# Side-chain swaps in a minibinder against a PPM-type phosphatase domain

The target is a PPM-type phosphatase domain-containing protein from Actinomycetes.

Target sequence: MRPATRSATASHIGLVYDHNEDCAYTGRRLFAIADGVGGEAAGEVASALAIEAVRAADTRTPRLDALVADASRRLAAAVDAEPAHAGMATTLTVLAPERDAVRLAHLGDSRAYRLRDAELTQLTRDDTFVQQLVESGHLAAADIPRHPHRSVVTRVLDGRPVPAWHARLPATPGDRYLLCSDGLSDAASADDIADVLRDEPSPRRAADRLIELALAGGGPDNVTVVVVDLEPVRRWPWHR

Starting binder sequence: MKKYKDLTPEEKKEFEKTKKEIKKLFKGEGFFEVFRSRRFWQVLSNNEELIDLYTEAFKSYKEKNPEDFDQ

Here is the predicted structure of the unmutated complex.
């Protein structure tokens, strides 16, 4: 048995671009965000295909490894059918609440956060080149914002087999999760994001205010958020 | 992080291709669109020897092309 959820999604094209290449999903058991990358190579097609794989996997027993493999196959097939899509790619971050845990699958520089006891924690690691430089000792974390390759994403769905990061983390009723594209995290500080999530008990209001926060930070990119609250489970005799 | 000896034959081919591209930076060749493929960065990021090489090559490139980093 898994906890009941409340959720909301908000997305905005931002203030710079004329296309929104982000896609999001909220379903019974799965929540996801995909941020299309590749510019001229149809990032919006890539993000939509990844989200269709999430939708198809939203069954009684979601299998996140099979989901990621299916998303990769859909992208590869789309490139085979239309060579102009060669080079298209997307991030993918999937959250799957379970009874006493959440499961995550992650590729890219979108993010998952958890708010618990008023403390915001980033759950995912950014799959960026600069993150790897920091971990290998070639860059100080404080120098990331000024690095000329700070926007380079190193692990994405692009039709090739790629291992996603997977986790299963303890969860309790009252936990709040945020999935977001980098349009939020690049435009707003973690402290400001945490303040919105603490101040807004409604997932809908929180999602809308996070979009406003990103636009106030200049709206430099497409911005998409999914807010998910874990609620106490209502027991009923015919449910498992 | 992988070491060369642990790579599959296909991965070794990609390693050598990526290494060749990184070495172009020592010749003053820049990060034009042809050298910014996503696969290049994926291979580079997964290999410590390539990261070390990139770090030295990028330093060399920056010394030869300071105007490319003028803000």
């Amino acid at each position: 048995m898994r906890p009941a959820t409340r959720s909301a999604t908000a997305s905005h094209i931002g203030l710079v671009y004329d296309h929104n290449e982000d896609c999001a999903y909220t379903g019974r058991r799965l929540f996801a965000i995909a941020d299309g990358v590749g510019g001229e190579a149809a990032g919006e097609v890539a993000s939509a295909l990844a989200i269709e794989a999430v939708r198809a996997a939203d069954t009684r027993t979601p299998r996140l490894d099979a989901l990621v493999a299916d998303a990769s196959r859909r992208l590869a097939a789309a490139v085979d059918a239309e060579p102009a899509h060669a080079g298209m790619a997307t991030t993918l971050t999937v959250l799957a609440p379970e009874r006493d845990a959440v499961r995550l699958a992650h590729l890219g520089d979108s993010r998952a956060y958890r708010l618990r006891d008023a403390e915001l924690t980033q759950l995912t690691r950014d799959d960026t080149f600069v993150q790897q430089l920091v971990e290998s000792g070639h860059l100080a974390a404080a120098d990331i914002p000024r690095h000329p390759h700070r926007s380079v994403v190193t692990r994405v769905l692009d039709g090739r087999p790629v291992p996603a990061w997977h986790a299963r983390l303890p969860a309790t009723p009252g936990d709040r999760y945020l999935l977001c594209s980098d349009g939020l995290s690049d435009a707003a500080s973690a402290d400001d994001i945490a303040d919105v999530l603490r101040d807004e008990p409604s997932p809908r209001r929180a999602a809308d205010r996070l979009i406003e926060l990103a636009l106030a930070g200049g709206g430099p990119d497409n911005v998409t958020v999914v807010v998910v609250d874990l609620e106490p489970v209502r027991r009923w005799p015919w449910h498992r | 992080m992988k070491k060369y000896k642990d790579l599959t034959p296909e991965e070794k081919k990609e390693f050598e291709k990526t290494k060749k591209e990184i070495k172009k930076l020592f010749k003053g060749e820049g990060f034009f669109e042809v050298f910014r493929s996503r696969r290049f960065w994926q291979v580079l990021s997964n290999n410590e020897e390539l990261i070390d090489l990139y770090t030295e090559a990028f330093k060399s490139y920056k010394e030869k092309n300071p105007e490319d980093f003028d803000q």

All structures and outcomes here are computed predictions, and none has been tested experimentally.

## R39E + Y54D

The starting design is the first reference. Its Arg39, in helix 2, lies near the like-charged target Arg160, while Tyr54, in helix 3, rests against target Phe129 and His149 and hydrogen-bonds to the latter.

The two swaps appear to compromise predicted binding severely. The mutant cannot be placed reliably on the target. Glu39 should relieve charge repulsion, but Asp54 puts a short, charged group where a ring lay, which may outweigh any benefit.

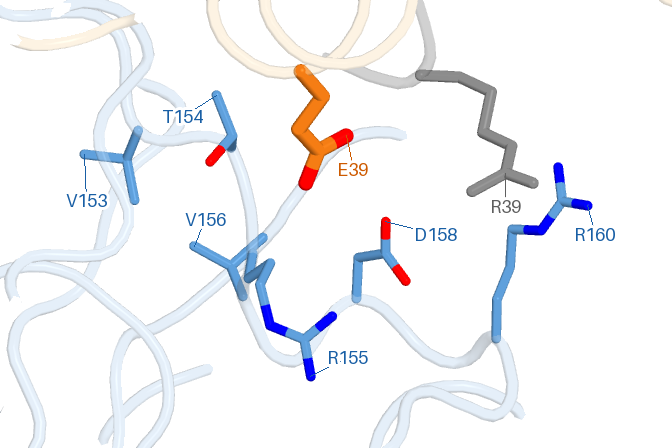
R39E, overlaid on the reference pose near target Val156, Asp158 and Arg160, with the old side chain gray, the new one orange and target residues blue. Only one of the repeated predictions is pictured each time, with dashes for its possible hydrogen bonds; only those that persist from model to model count as bonds in the text.

## Y54Q

This swap changes only binder Tyr54, the partner of target Phe129 and His149.

The mutant is expected to bind more weakly than the reference. Its pose is uncertain. Glutamine can form hydrogen bonds but has no aromatic face, suggesting that polarity alone is insufficient here.

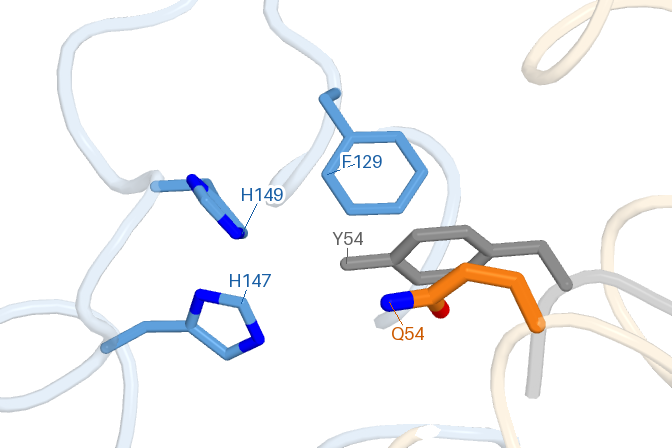
Y54Q beside target Phe129, His147 and His149.

## T55S

Binder Thr55, in helix 3, lies against target His138.

This mutant is predicted to bind better, and it becomes the reference. Ser55 keeps the contact, while binder Phe32, Tyr54 and Phe58 newly reach target Pro148, Leu133 and His147, respectively. Removing a methyl group may let the helix settle closer.

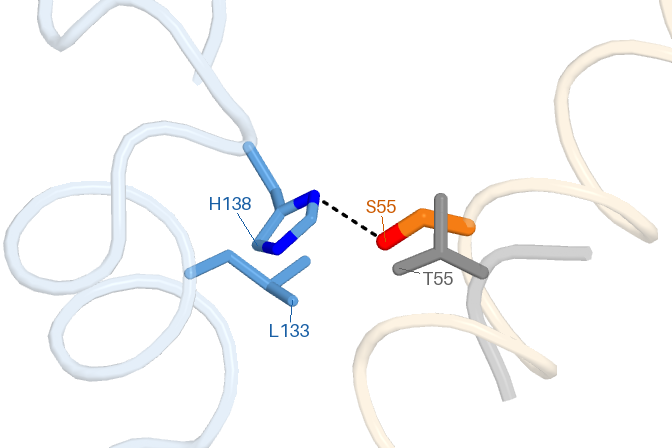
T55S beside target Leu133 and His138.

## Y54W

Binder Tyr54 now touches target Phe129, Leu133, His147 and His149, and still hydrogen-bonds to His149.

Predicted binding weakens relative to the reference. Trp54 touches the same residues but lacks the hydrogen bond, and binder Phe58 loses target His147 and Pro148. The larger ring probably fills the site at its neighbor's expense.

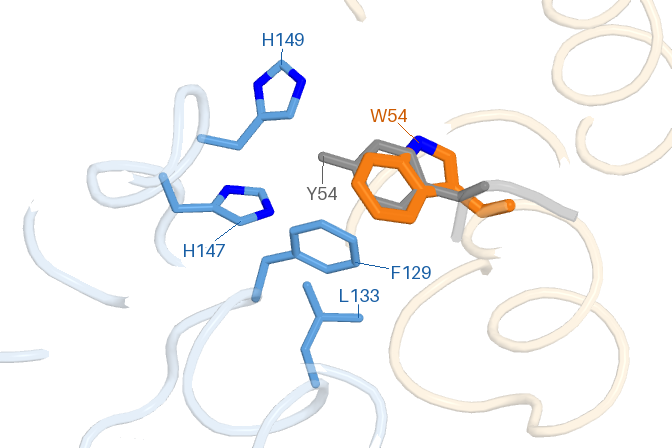
Y54W among target Phe129, Leu133, His147 and His149.

## Y54R

Arginine replaces binder Tyr54 in the same cluster of target leucine, phenylalanine and histidine side chains.

Computed binding strength is far lower than for the reference. No dependable pose emerges. A flexible, charged chain is probably a poor substitute for a rigid ring in these largely nonpolar surroundings.

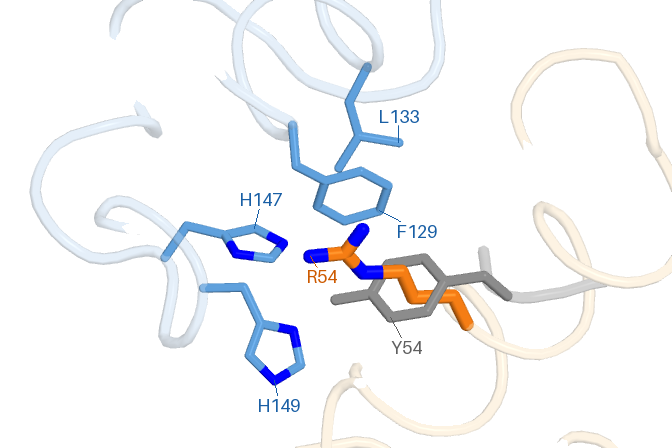
Y54R, overlaid on the reference pose among target Phe129, Leu133, His147 and His149.

## F31V + R38A

Binder Phe31, in a loop, contacts target His149 and makes a backbone hydrogen bond to it. Binder Arg38, in helix 2, lies along target Val156 and hydrogen-bonds to the backbone of Gly87.

The predicted effect on binding is unfavorable. Val31 has no lasting contact, and Ala38 only grazes target Val153, Thr154 and Val156. Binder Gln42 loses its hydrogen bond to the target Thr154 backbone, although binder Arg39 gains contact with target Arg160. Shortening Arg38 plausibly loosens helix 2, but either swap could contribute.

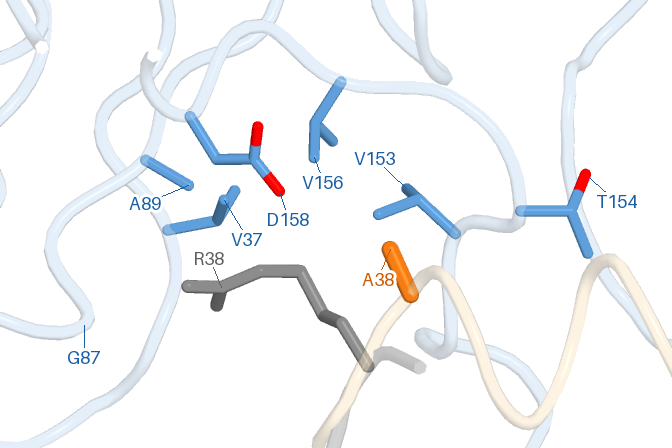
R38A near target Gly87, Val153, Thr154 and Val156.

## F31I + D52T

Binder Phe31, which contacts target His149, is swapped together with Asp52 of helix 3, which hydrogen-bonds to target His138.

The pair appears to boost predicted binding, and both swaps pass into the reference. Ile31 and Thr52 only brush their respective histidines, so the contacts do not explain the gain. The result does make Arg38 the likelier source of the previous mutant's loss.

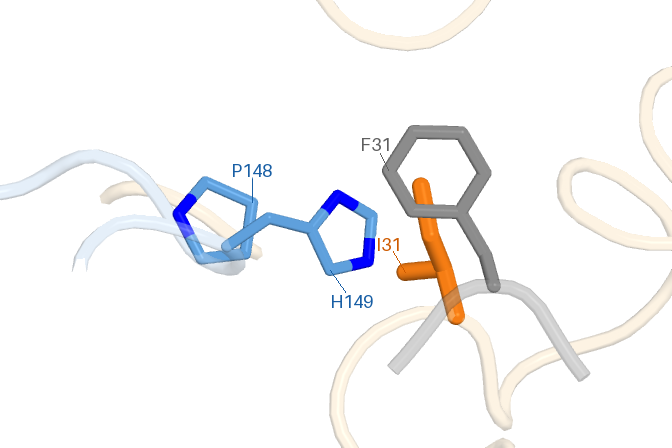
F31I near target Pro148 and His149.

## W41Y + F58Y

Binder Trp41, in helix 2, sits against target Phe129, His149 and Val152. Binder Phe58, in helix 3, covers target His147 and Pro148.

The mutant is expected to bind about as tightly as the reference, which is retained. Tyr41 keeps the tryptophan's partners and adds a hydrogen bond to His149, while Tyr58 trades Pro148 for target Leu139. Binder Phe32 and Phe35 gain target His149 and Val152, respectively, but binder Ile51 and Phe69 lose target Gln132 and Pro148. Gains and losses may cancel.

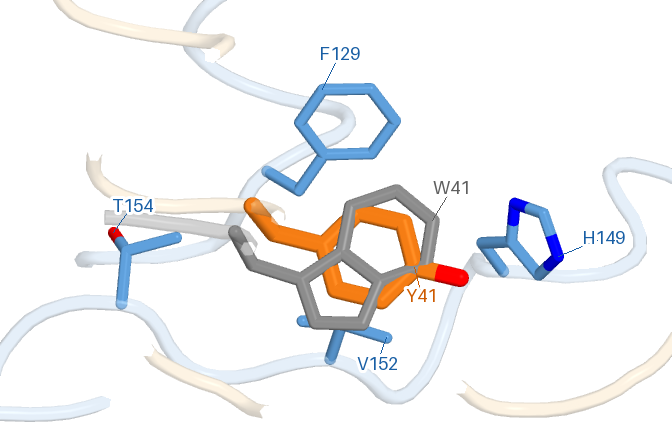
W41Y beside target Phe129, His149 and Val152.

## F32G + F58Y

Binder Phe32, in a loop, and Phe58 both lean on target Pro148, and Phe58 also meets His147.

This mutant is predicted to bind much worse. Gly32 makes no persistent contact, Tyr58 keeps only Pro148, and binder Tyr54 loses target Leu133, although binder Arg38 gains a hydrogen bond to the target Gly87 backbone. Since F58Y was tolerated in the previous pairing, glycine is the likelier cause: it removes a ring and may make the loop more mobile.

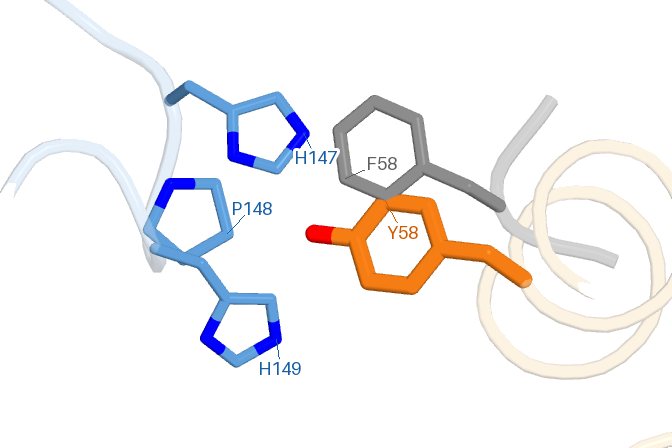
F58Y beside target His147, Pro148 and His149.

## W41Y + L44I

Binder Trp41 contacts target Phe129, His149 and Val152, and Leu44, a turn along helix 2, also touches Phe129.

Predicted binding improves, making this mutant the reference. Tyr41 again adds a hydrogen bond to His149, and Ile44 stays on Phe129. Binder Arg38 and Ser45 gain target Val153 and Gln132, respectively, while binder Ser55 loses a hydrogen bond to target His138 and binder Phe69 leaves target Pro148. The tyrosine hydroxyl and a reshaped fit around Phe129 may both help, but neither swap is tested alone.

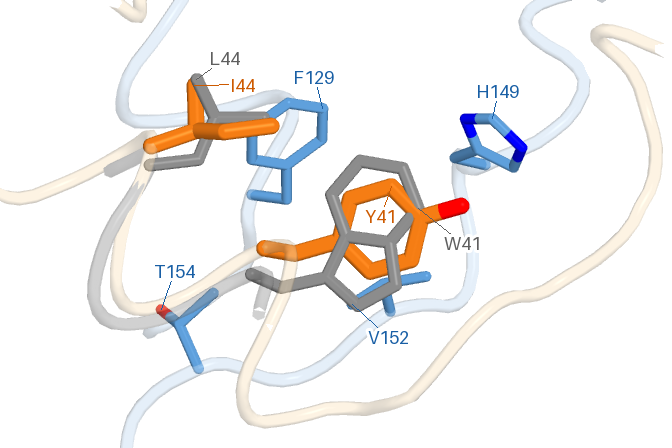
W41Y + L44I beside target Phe129, His149 and Val152.

## T52D + F58Y

Binder Thr52 now rests on target His138, and Phe58 on target His147 and Pro148.

Computed binding strength is level with the reference, so neither swap is kept. Asp52 and binder Ser55 both hydrogen-bond to His138, and Tyr58 again exchanges Pro148 for target Leu139. Extra hydrogen bonds here may do little more than replace bonds to water.

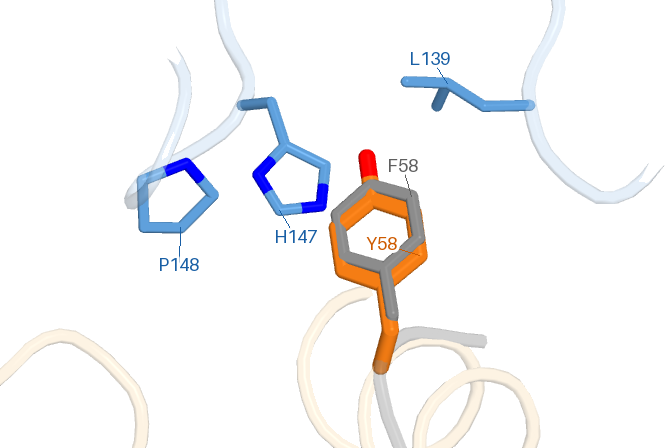
F58Y beside target Leu139, His147 and Pro148.

## Y41L

Binder Tyr41 lies against target Phe129, His149 and Val152 and hydrogen-bonds to His149.

The predicted effect is strongly unfavorable. Leu41 retains these neighbors without the hydrogen bond, and binder Phe69 regains target Pro148. Tryptophan also lacked that bond yet served in earlier references, so losing the broad aromatic surface probably matters too.

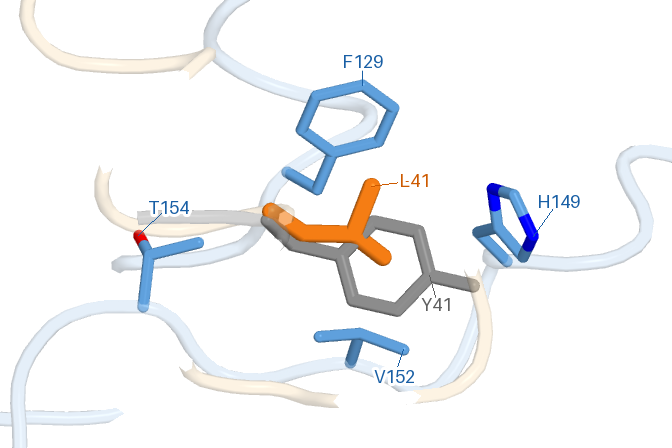
Y41L beside target Phe129, His149 and Val152.

## M1Y + R38Q

Binder Met1 only skims target Gln132 and Ser136. Binder Arg38 runs along target Val153 and Val156 and hydrogen-bonds to the Val153 backbone.

Together the swaps appear to reduce predicted binding. Tyr1 gains a hydrogen bond to Gln132, and Gln38 keeps its interactions with Val153 but no longer reaches Val156. Binder Thr52 also loses target His138. Glutamine's shorter reach may be responsible, though Tyr1 could contribute.

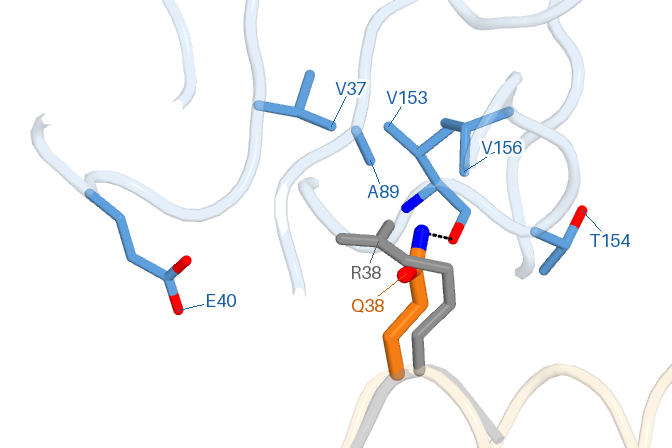
R38Q near target Val153, Thr154 and Val156.

## M1N + Y54N

Asparagine replaces both binder Met1, which is marginally in contact with target Gln132 and Ser136, and Tyr54, which nestles among target Phe129, Leu133, His147 and His149.

The mutant is expected to bind far more weakly. Its position on the target is unresolved. Given the other results at position 54, loss of the ring is the probable cause.

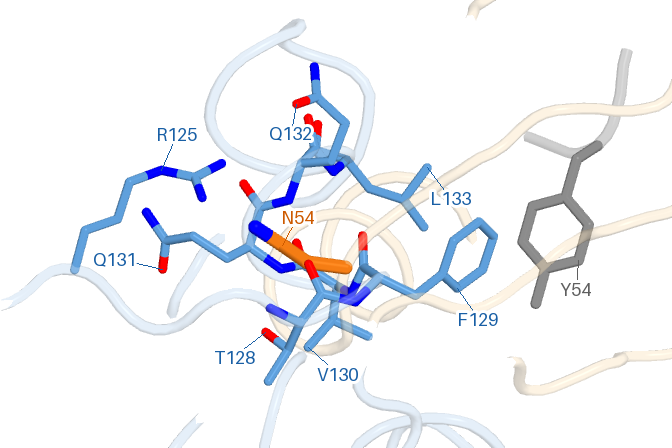
Y54N, overlaid on the reference pose, with target Phe129, Gln132 and Leu133.

## R38Q + K62V

Binder Arg38 spans target Val153 and Val156, whereas Lys62, in helix 3, makes only glancing contact with target Asp143.

This mutant is predicted to bind worse than the reference. Gln38 touches only Val153, without the backbone hydrogen bond, and Val62 has no stable partner. Both R38Q mutants lose Val156, which points to arginine's length, although removing a positive charge near Asp143 may also matter.

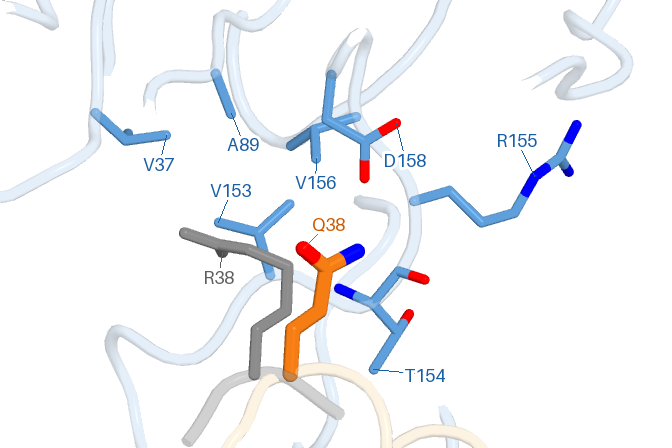
R38Q near target Val153, Arg155 and Val156.

## Y54M + D68F

Binder Tyr54 occupies its site among target Phe129, Leu133, His147 and His149, while Asp68, in a loop, has no consistent target contact.

Predicted binding weakens sharply. The model finds no convincing placement. Methionine is hydrophobic but offers neither ring nor hydroxyl, which probably explains the loss, though an effect of Phe68 cannot be excluded.

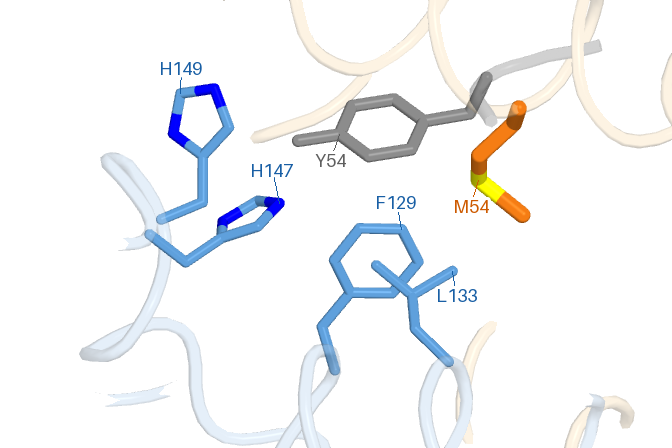
Y54M among target Phe129, Leu133, His147 and His149.

## The resulting design

The best design carries F31I + W41Y + L44I + D52T + T55S. It has a confidently modelled interface and is predicted to bind far better than the starting design.

Final binder sequence: MKKYKDLTPEEKKEFEKTKKEIKKLFKGEGIFEVFRSRRFYQVISNNEELITLYSEAFKSYKEKNPEDFDQ

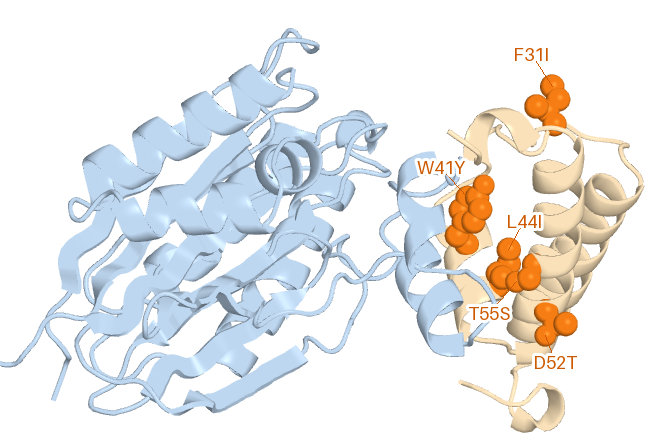
The final complex, with the target pale blue, the binder pale orange and side chains that differ from the start as orange spheres.

## What the target wants from a binder

The predictions favor aromatic rings at binder positions 41 and 54, both against target Phe129 and His149. Tyrosine suits both because it combines a flat surface with a hydrogen bond to His149. Position 54 is especially strict, as every replacement tried, even tryptophan, comes with weaker predicted binding.

Around this core, the favored binder residues are isoleucine at 44 against target Phe129, rings at 32 and 58 near target Pro148 and His147, and a long arginine at 38 across target Val153 and Val156. Near target His138, serine is preferred to threonine at binder position 55, while position 52 appears to accept threonine or aspartate. Apart from positions 41, 54 and 55, these preferences rest on paired swaps and are less certain.

The predictions argue against nonaromatic residues at 41 or 54, glycine at 32 and shorter side chains at 38. They also caution against judging a swap by added hydrogen bonds alone, since mutants that gain them can remain level or fall behind.